Scientist: The helices of the bacterial flagellar protein FliT mix oily side chains with acidic and basic ones. How can an antibody Fv cover such a surface without burying charges that lack partners?

The target sequence: MELDVTKVMILLQRRYGSIREIDRLTKELEEAFARGDEVSAAMLLEMRAEEMAKNDNYTEEIWQLAGSDKAALQKLRRLMTSDPAEAQGQNAEEKKVYEIRQRTQILLDKIRKTDQRMNRRVAREKSYYGAEPGVRRPAGV

The starting Fv: VH: QVQLVQSGAEVKKPGASVKVSCKAFGYNFLLSYMHWVRQAPGQGLEWVGWILPINGSTRYAQKFQGRVTMTRDTSISTAYMELSRLRSDDTAVYYCARAVDLGPSILDSWGQGTMVTVSS VL: DIQMTQSPSSVSASVGDRVTIACQASQYIGIRLNWYQQRPGKAPQLLIYKAYTLQSGVPSRFSGSGSGTDFTLTINSLQPEDFATYYCQQYKDNSVTFGGGTKLEIK

Predicted structure:
């Protein structure tokens, strides 16, 4: 049975949409955390985790498209694991698959950088305050 | 550099409780799941559960449900695991481990382990 | 609960050998599988996550493959530091199960 490359492309686009939502939630999480809004930050982290699970479900759906067909699995493996910046699509649909994968990688790199920024900010913040008795500090200490 | 530093070894009698601590450094303690994993002498790894520090939510392996409690103190970036009604087969090294990148249960940093010995 | 079965439970090999270690899940887990290395007396260390992605700093002689229920860790050209115990771990639905481990010993 031939792999339905159109369906691969559709699922990759939906997965990309889910990753865009993760990016939006990550930016909101960074803003909430920066202003000390721990209630909003906790909610956003949970919403982000739900969207990550949705993202993984799309990846599973894509791999299920090959079923047990060896030829379909080989083609799907090429489409999903080749470097999208260098891979040569054999037709317009395959070229679109690699375009979506490349766009996805760029967005994932952006999200990763934001996560790393949040991790470093918290480490620095724990060293900033001196909860010294009797010394007044500005808000945000 | 992410670092997880655990409390020292404990010797307990059957029926007692033990509380192990894990102090976190070098990352956002609030935004990554903290897991507890144990290893009996000569045996494999066994998951105990996780806590999400920002809201205190937990999930425990069914085997430990009713005997384990995971807590945290966000002011000192420290997670705790308490195991009650100890028996000899609870003798193990208990590890804390954190999930990577504000994400799922991919455990990229581990504490040094805390030996808990349960003997009569 | 999802059971994780590793095989073999132990393997003897020489420096320079190629070794494969298998891990099977009792139900479909997609790519939600990690591999850990544990040297004697040390905590485990993450090698591979999401079935085939190498953790930063892990040598390229390590590779992971598989999806669904059947997974493989491959070590090409074994080095002395690779003699350790290896564990697979699933994380479907944000729960965790480890495989029983595979001890890799020098021949």
């Amino acid at each position: 049975m031939e792999l339905d490359v159109t369906k691969v492309m559709i699922l990759l686009q939906r997965r990309y949409g889910s990753i865009r939502e993760i990016d939006r939630l990550t930016k909101e999480l960074e803003e909430a955390f920066a202003r000390g809004d721990e209630v909003s930050a906790a909610m956003l982290l949970e919403m982000r985790a739900e969207e990550m699970a949705k993202n993984d479900n799309y990846t599973e759906e894509i791999w299920q498209l090959a079923g047990s067909d060896k030829a379909a699995l080989q083609k799907l493996r090429r489409l999903m694991t080749s470097d999208p910046a260098e891979a040569q699509g054999q037709n317009a649909e395959e070229k679109k698959v690699y375009e979506i994968r490349q766009r996805t990688q760029i967005l994932l790199d952006k999200i990763r950088k934001t996560d790393q920024r949040m991790n470093r900010r918290v480490a620095r913040e724990k060293s900033y305050y001196g909860a010294e008795p009797g010394v007044r500090r500005p808000a945000g200490v | 550099q992410v670092q997880l530093v655990q409390s020292g070894a404990e010797v307990k009698k059957p029926g007692a409780s033990v509380k192990v601590s894990c102090k976190a450094f070098g990352y956002n303690f609030l935004l990554s799941y903290m897991h507890w994993v144990r290893q009996a002498p000569g045996q494999g790894l066994e998951w105990v559960g996780w806590i999400l520090p920002i809201n205190g939510s937990t999930r425990y392996a069914q085997k430990f449900q009713g005997r384990v409690t995971m807590t945290r103190d966000t002011s000192i970036s420290t997670a705790y695991m308490e195991l009650s009604r100890l028996r000899s087969d609870d003798t193990a090294v208990y590890y804390c481990a954190r999930a990577v990148d504000l994400g799922p249960s991919i455990l990229d940093s581990w504490g040094q382990g805390t030996m808990v010995t349960v003997s009569s | 609960d999802i059971q994780m079965t590793q095989s073999p439970s132990s393997v003897s090999a020489s420096v320079g050998d190629r070794v494969t270690i298998a891990c099977q899940a009792s139900q479909y887990i997609g790519i939600r599988l990690n591999w850990y290395q544990q040297r004697p007396g040390k905590a485990p260390q993450l090698l591979i996550y999401k079935a085939y992605t190498l953790q930063s700093g892990v040598p390229s002689r390590f590779s992971g493959s598989g999806s669904g229920t059947d997974f493989t860790l491959t070590i090409n050209s074994l080095q002395p530091e690779d003699f350790a115990t290896y564990y697979c771990q699933q994380y479907k639905d944000n729960s965790v199960t480890f495989g029983g481990g595979t001890k890799l010993e020098i021949k």

Colleague: Every structure and binding effect we discuss is a computed prediction, not a measurement. Numbering runs sequentially along each chain, without an antibody scheme. Binder residues carry VH or VL, and all others are FliT's. Each step modifies the template, the best design so far.

Scientist: What happens with VH Y27L/N28D and VL Y28F?

Colleague: That scores far below the start. Originally, in CDR-H1, VH Tyr27 grazes Asn119, while VH Asn28 makes a backbone hydrogen bond to it and touches Val122. VL Tyr28 rests on Glu60. The variant has no reliable pose, so no single swap can be blamed.

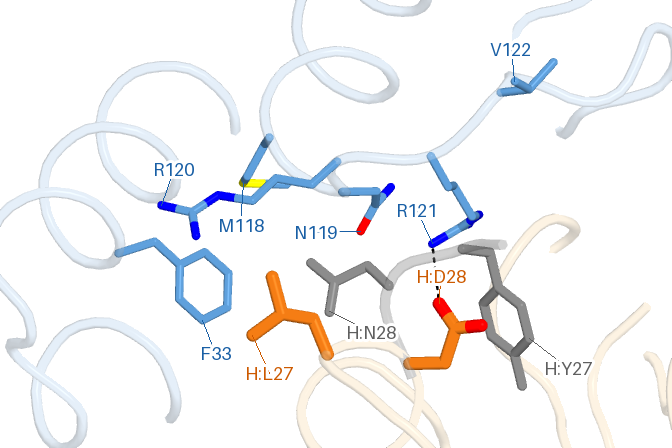
VH Y27L/N28D near FliT Asn119 and Val122, with old side chains gray, new ones orange and target residues blue. These views use one predicted model apiece and draw its polar contacts as dashes; the text goes by what most predictions agree on, which may be fewer bonds.

Scientist: And VH L31D/I54L with VL I31T?

Colleague: Predicted binding is sharply reduced. In the template, VH Leu31 meets Met118, VH Ile54 meets Ala42 and VL Ile31 meets Thr59. Burying aspartate beside methionine could be costly, but the new placement is too uncertain to tell.

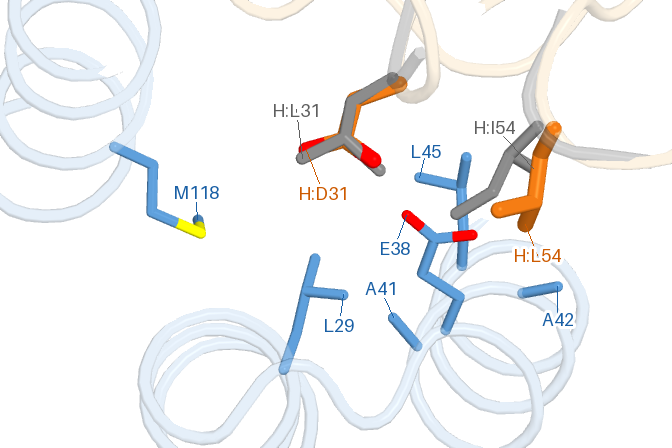
VH L31D/I54L laid onto the earlier pose, near FliT Ala42 and Met118.

Scientist: What about VH N55Y alone?

Colleague: It is predicted to be very harmful. VH Asn55 in CDR-H2 lies against Ala42, and tyrosine yields no dependable pose. Perhaps the ring needs more room than this helix face allows.

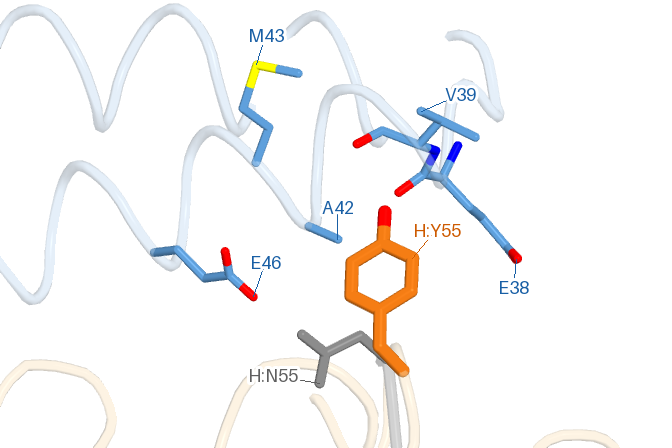
VH N55Y laid onto the earlier pose, near FliT Ala42 and Glu46.

Scientist: And VH L31N?

Colleague: This is computed to be strongly unfavorable, so the start remains the template. A short polar amide plausibly cannot replace leucine's packing against Met118, though the variant's contacts are unresolved.

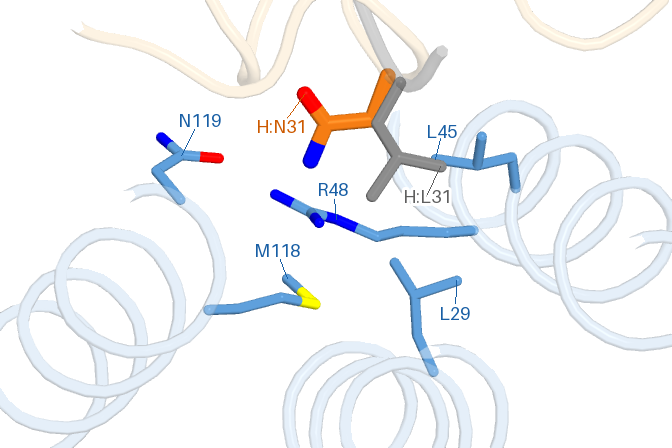
VH L31N near FliT Leu45 and Met118.

Scientist: How does VH S105D, in CDR-H3, fare?

Colleague: It scores above the start and becomes the template. Neither serine nor aspartate holds a steady contact with FliT, but the pose shifts and VH Leu102 gains packing against Ile111. The benefit seems indirect.

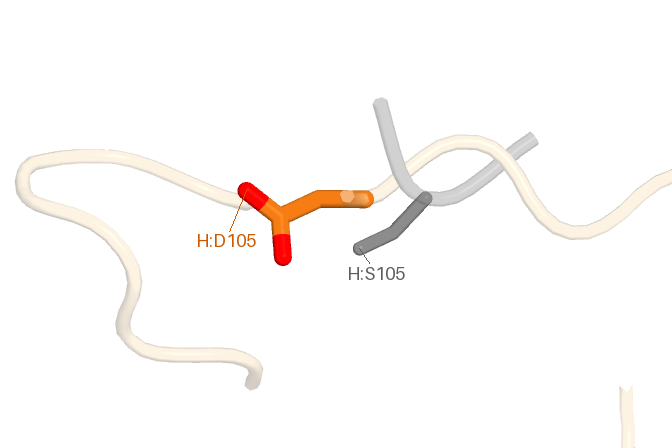
VH S105D, with no target residue close enough to draw.

Scientist: What follows from VH L30S/L102D/P104L?

Colleague: Predicted binding is greatly reduced, and the template stays. Beforehand, VH Leu30 touches Phe33, VH Leu102 nestles among Arg48, Met52 and Ile111, and VH Pro104 skims Ala49. Afterward, no trustworthy pose emerges. Losing the oily leucines may matter, as may losing proline's restraint on the loop.

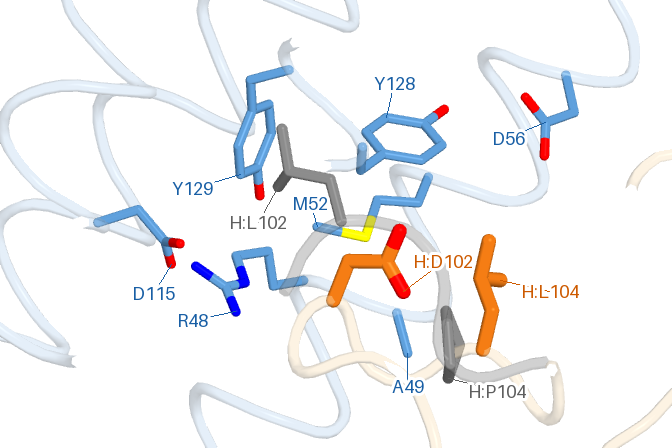
VH L102D/P104L near FliT Arg48, Ala49 and Met52.

Scientist: What about VL Y28V/Y49F/K50Q?

Colleague: The set is predicted to be harmless, but gains nothing and is not kept. VL Tyr28 packs against Glu60 and hydrogen-bonds to Gln64, whereas valine only brushes Glu60. In the framework, VL Phe49 loses tyrosine's contacts with Ala139 and Gly140. VL Gln50 replaces lysine's salt bridge to Asp56 with a hydrogen bond. The lost contacts may be dispensable, or offset by VH Phe25 now meeting Tyr128.

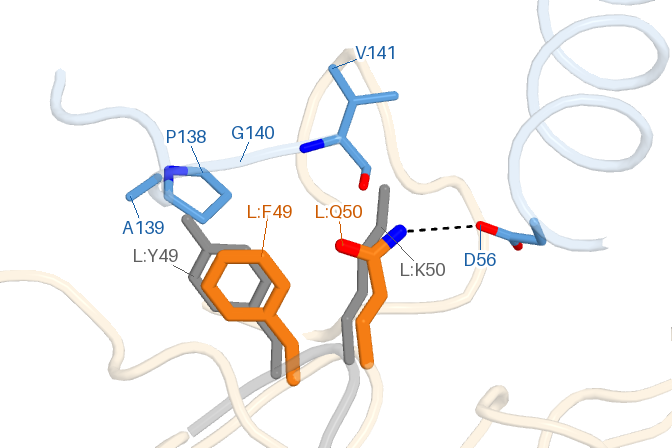
VL Y49F/K50Q near FliT Asp56, Ala139 and Gly140.

Scientist: And VH L31R/I54V?

Colleague: Predicted binding is improved, and both swaps enter the template. VH Leu31 touches Phe33, Leu45 and Met118. Arginine keeps Phe33 and Met118, adding a salt bridge to Asp115 and a hydrogen bond to Asn119, although it approaches the like-charged Arg48. VH Val54 preserves isoleucine's contacts with Glu38 and Ala42. Arginine's oily stem and charged tip may suit this mixed patch, but its effect isn't isolated.

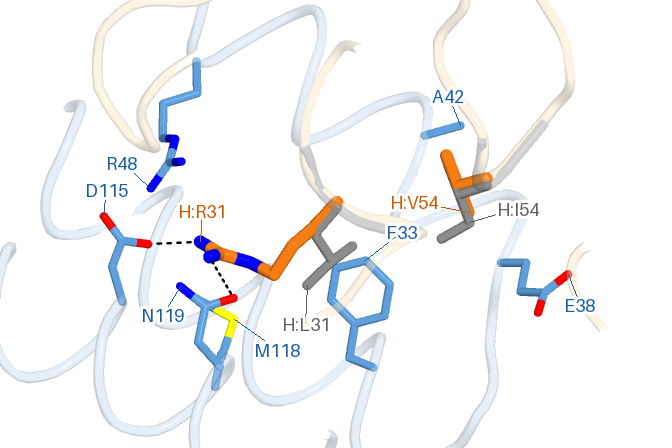
VH L31R/I54V near FliT Phe33, Ala42, Asp115 and Asn119.

Scientist: What does VH L30F/R31L with VL Y28Q do?

Colleague: It scores below the template and is dropped. VH Phe30 keeps Phe33 and adds Glu38. VH Leu31 lies against Leu29, Phe33 and Leu45, giving up arginine's polar bonds, and VL Gln28 loses the hydrogen bond to Gln64. The new packing apparently fails to repay those losses.

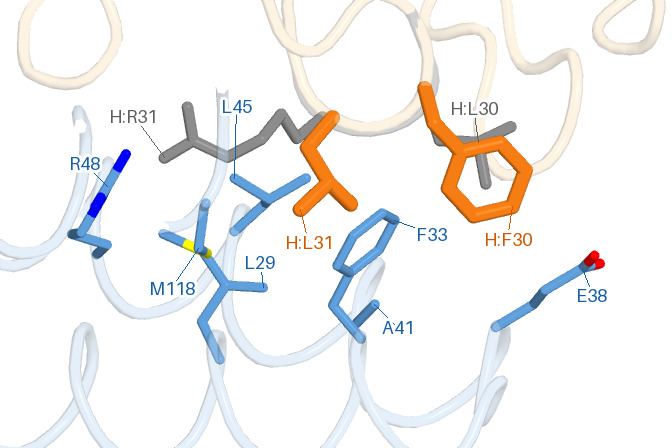
VH L30F/R31L near FliT Leu29, Phe33, Glu38 and Leu45.

Scientist: And VH R31A/V100D with VL T53N?

Colleague: This step is computed to be favorable and becomes the template. VH Ala31 retains only Phe33, but VH Asp100 forms a salt bridge with Arg112, where valine had no lasting contact. VL residue 53 makes no steady contact either way. Elsewhere, VL Ile31 reaches Trp63 and VL Tyr91 hydrogen-bonds to Asp56. These gains may outweigh arginine's lost bonds, though the swaps share the credit.

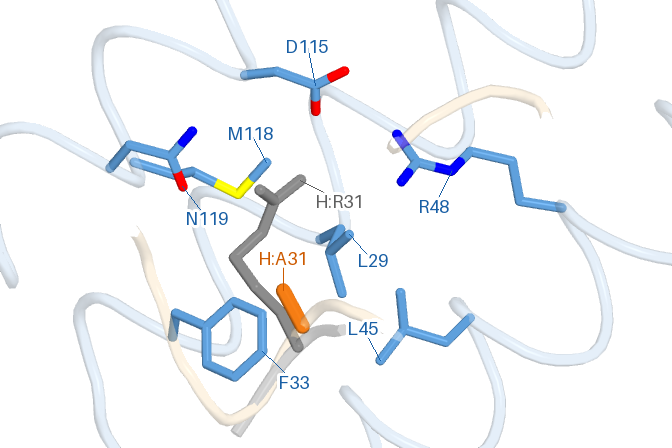
VH R31A near FliT Phe33, Asp115 and Met118.

Scientist: How about VH N28H?

Colleague: Predicted binding is essentially unchanged, so asparagine stays. Histidine preserves the backbone hydrogen bond to Asn119 and the Val122 contact. It also touches Phe33 and Met118, without evident benefit.

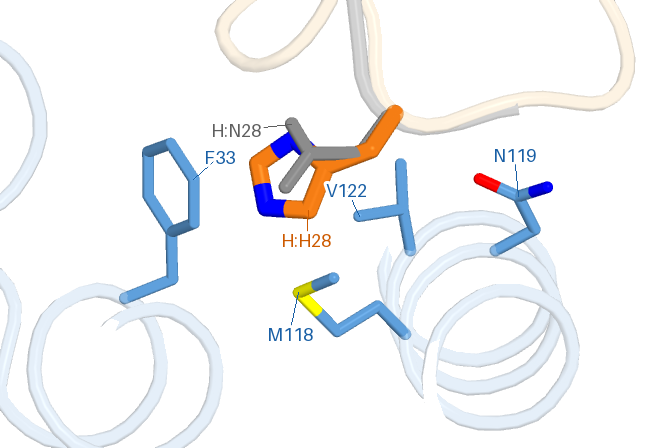
VH N28H near FliT Phe33, Met118, Asn119 and Val122.

Scientist: What comes of VH Y27H with VL K50N?

Colleague: The pair is predicted to be very harmful and is discarded. VH His27 only grazes Asn119, where tyrosine packed, and VL Asn50 hardly reaches Asp56, lysine's salt-bridge partner. The pose shifts, and VL Tyr91 loses its bond to Asp56 too. Since the longer glutamine kept a hydrogen bond earlier, reach may matter more than charge at VL 50, though the VH swap could also be responsible.

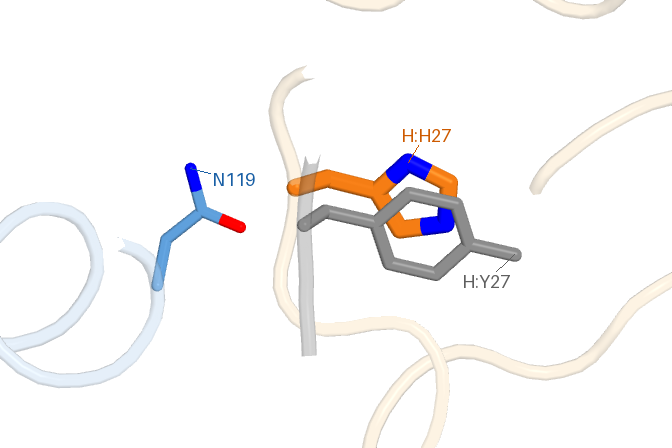
VH Y27H near FliT Asn119.

Scientist: And VH L102Y?

Colleague: It scores far below the template, so leucine stays. Leucine fits among Arg48, Met52, Ile111 and Arg112. Tyrosine hydrogen-bonds to Asp115 and the backbone of Ile111 and Arg112, but leaves Arg48 and Met52. The pose moves, parting VL Ile31 and VL Tyr91 from Asp56. The larger ring seems to win local bonds at the expense of the wider fit.

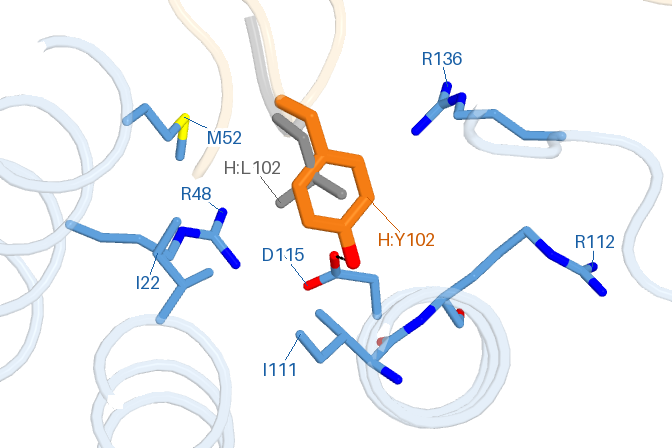
VH L102Y near FliT Met52, Ile111, Arg112 and Asp115.

Scientist: What about VH D100E/L102W with VL Y91F?

Colleague: That is computed to be unfavorable and is not kept. VH Glu100 loses the Arg112 salt bridge despite keeping its charge. VH Trp102 contacts Met52, Leu108 and Ile111 and hydrogen-bonds to Asp115, in a shifted pose. VL Phe91 lacks the hydroxyl that bonded to Asp56. Any of these could contribute.

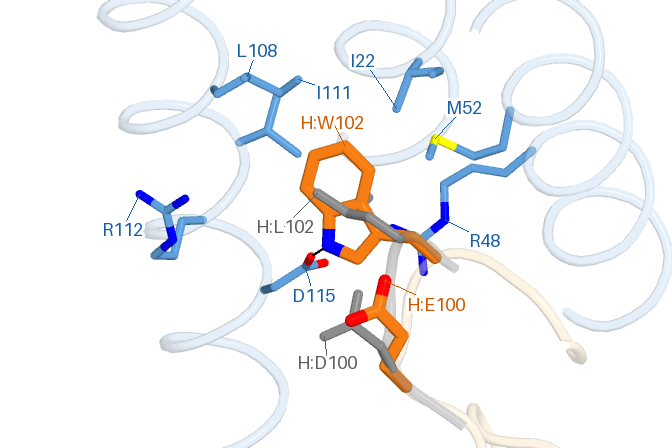
VH D100E/L102W near FliT Met52, Leu108, Arg112 and Asp115.

Scientist: Which design comes out best?

Colleague: The one carrying VH L31A/I54V/V100D/S105D and VL T53N. It scores far above the start and has a confidently predicted interface.

Its sequence: VH: QVQLVQSGAEVKKPGASVKVSCKAFGYNFLASYMHWVRQAPGQGLEWVGWILPVNGSTRYAQKFQGRVTMTRDTSISTAYMELSRLRSDDTAVYYCARADDLGPDILDSWGQGTMVTVSS VL: DIQMTQSPSSVSASVGDRVTIACQASQYIGIRLNWYQQRPGKAPQLLIYKAYNLQSGVPSRFSGSGSGTDFTLTINSLQPEDFATYYCQQYKDNSVTFGGGTKLEIK

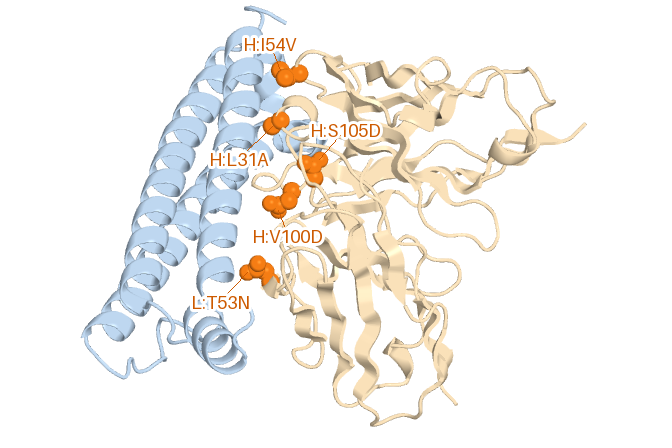
The final complex, with FliT pale blue, the binder pale orange and side chains that differ from the start as orange spheres.

Scientist: So what does FliT want from a binder?

Colleague: The predictions favor compact packing flanked by polar partners. In CDR-H3, that means leucine at VH 102 against Met52 and Ile111, aspartate at VH 100 facing Arg112, and aspartate at VH 105, apparently acting indirectly. VH Leu30 and VH Ala31 cover Phe33, VH Val54 and VH Asn55 meet Ala42, and VH Tyr27 and VH Asn28 hold Asn119. Asp56 appears to want hydrogen-bond donors that reach it, such as VL Lys50 and VL Tyr91, with VL Ile31 packing alongside.

The clearest swaps to avoid are tyrosine at VH 55 or VH 102 and asparagine at VH 31, a position where leucine, arginine and alanine all keep some nonpolar contact. The combined swaps also caution against making VH 30 and VH 102 polar or leaving Asp56 unpartnered. Added contacts alone do not ensure better predicted binding.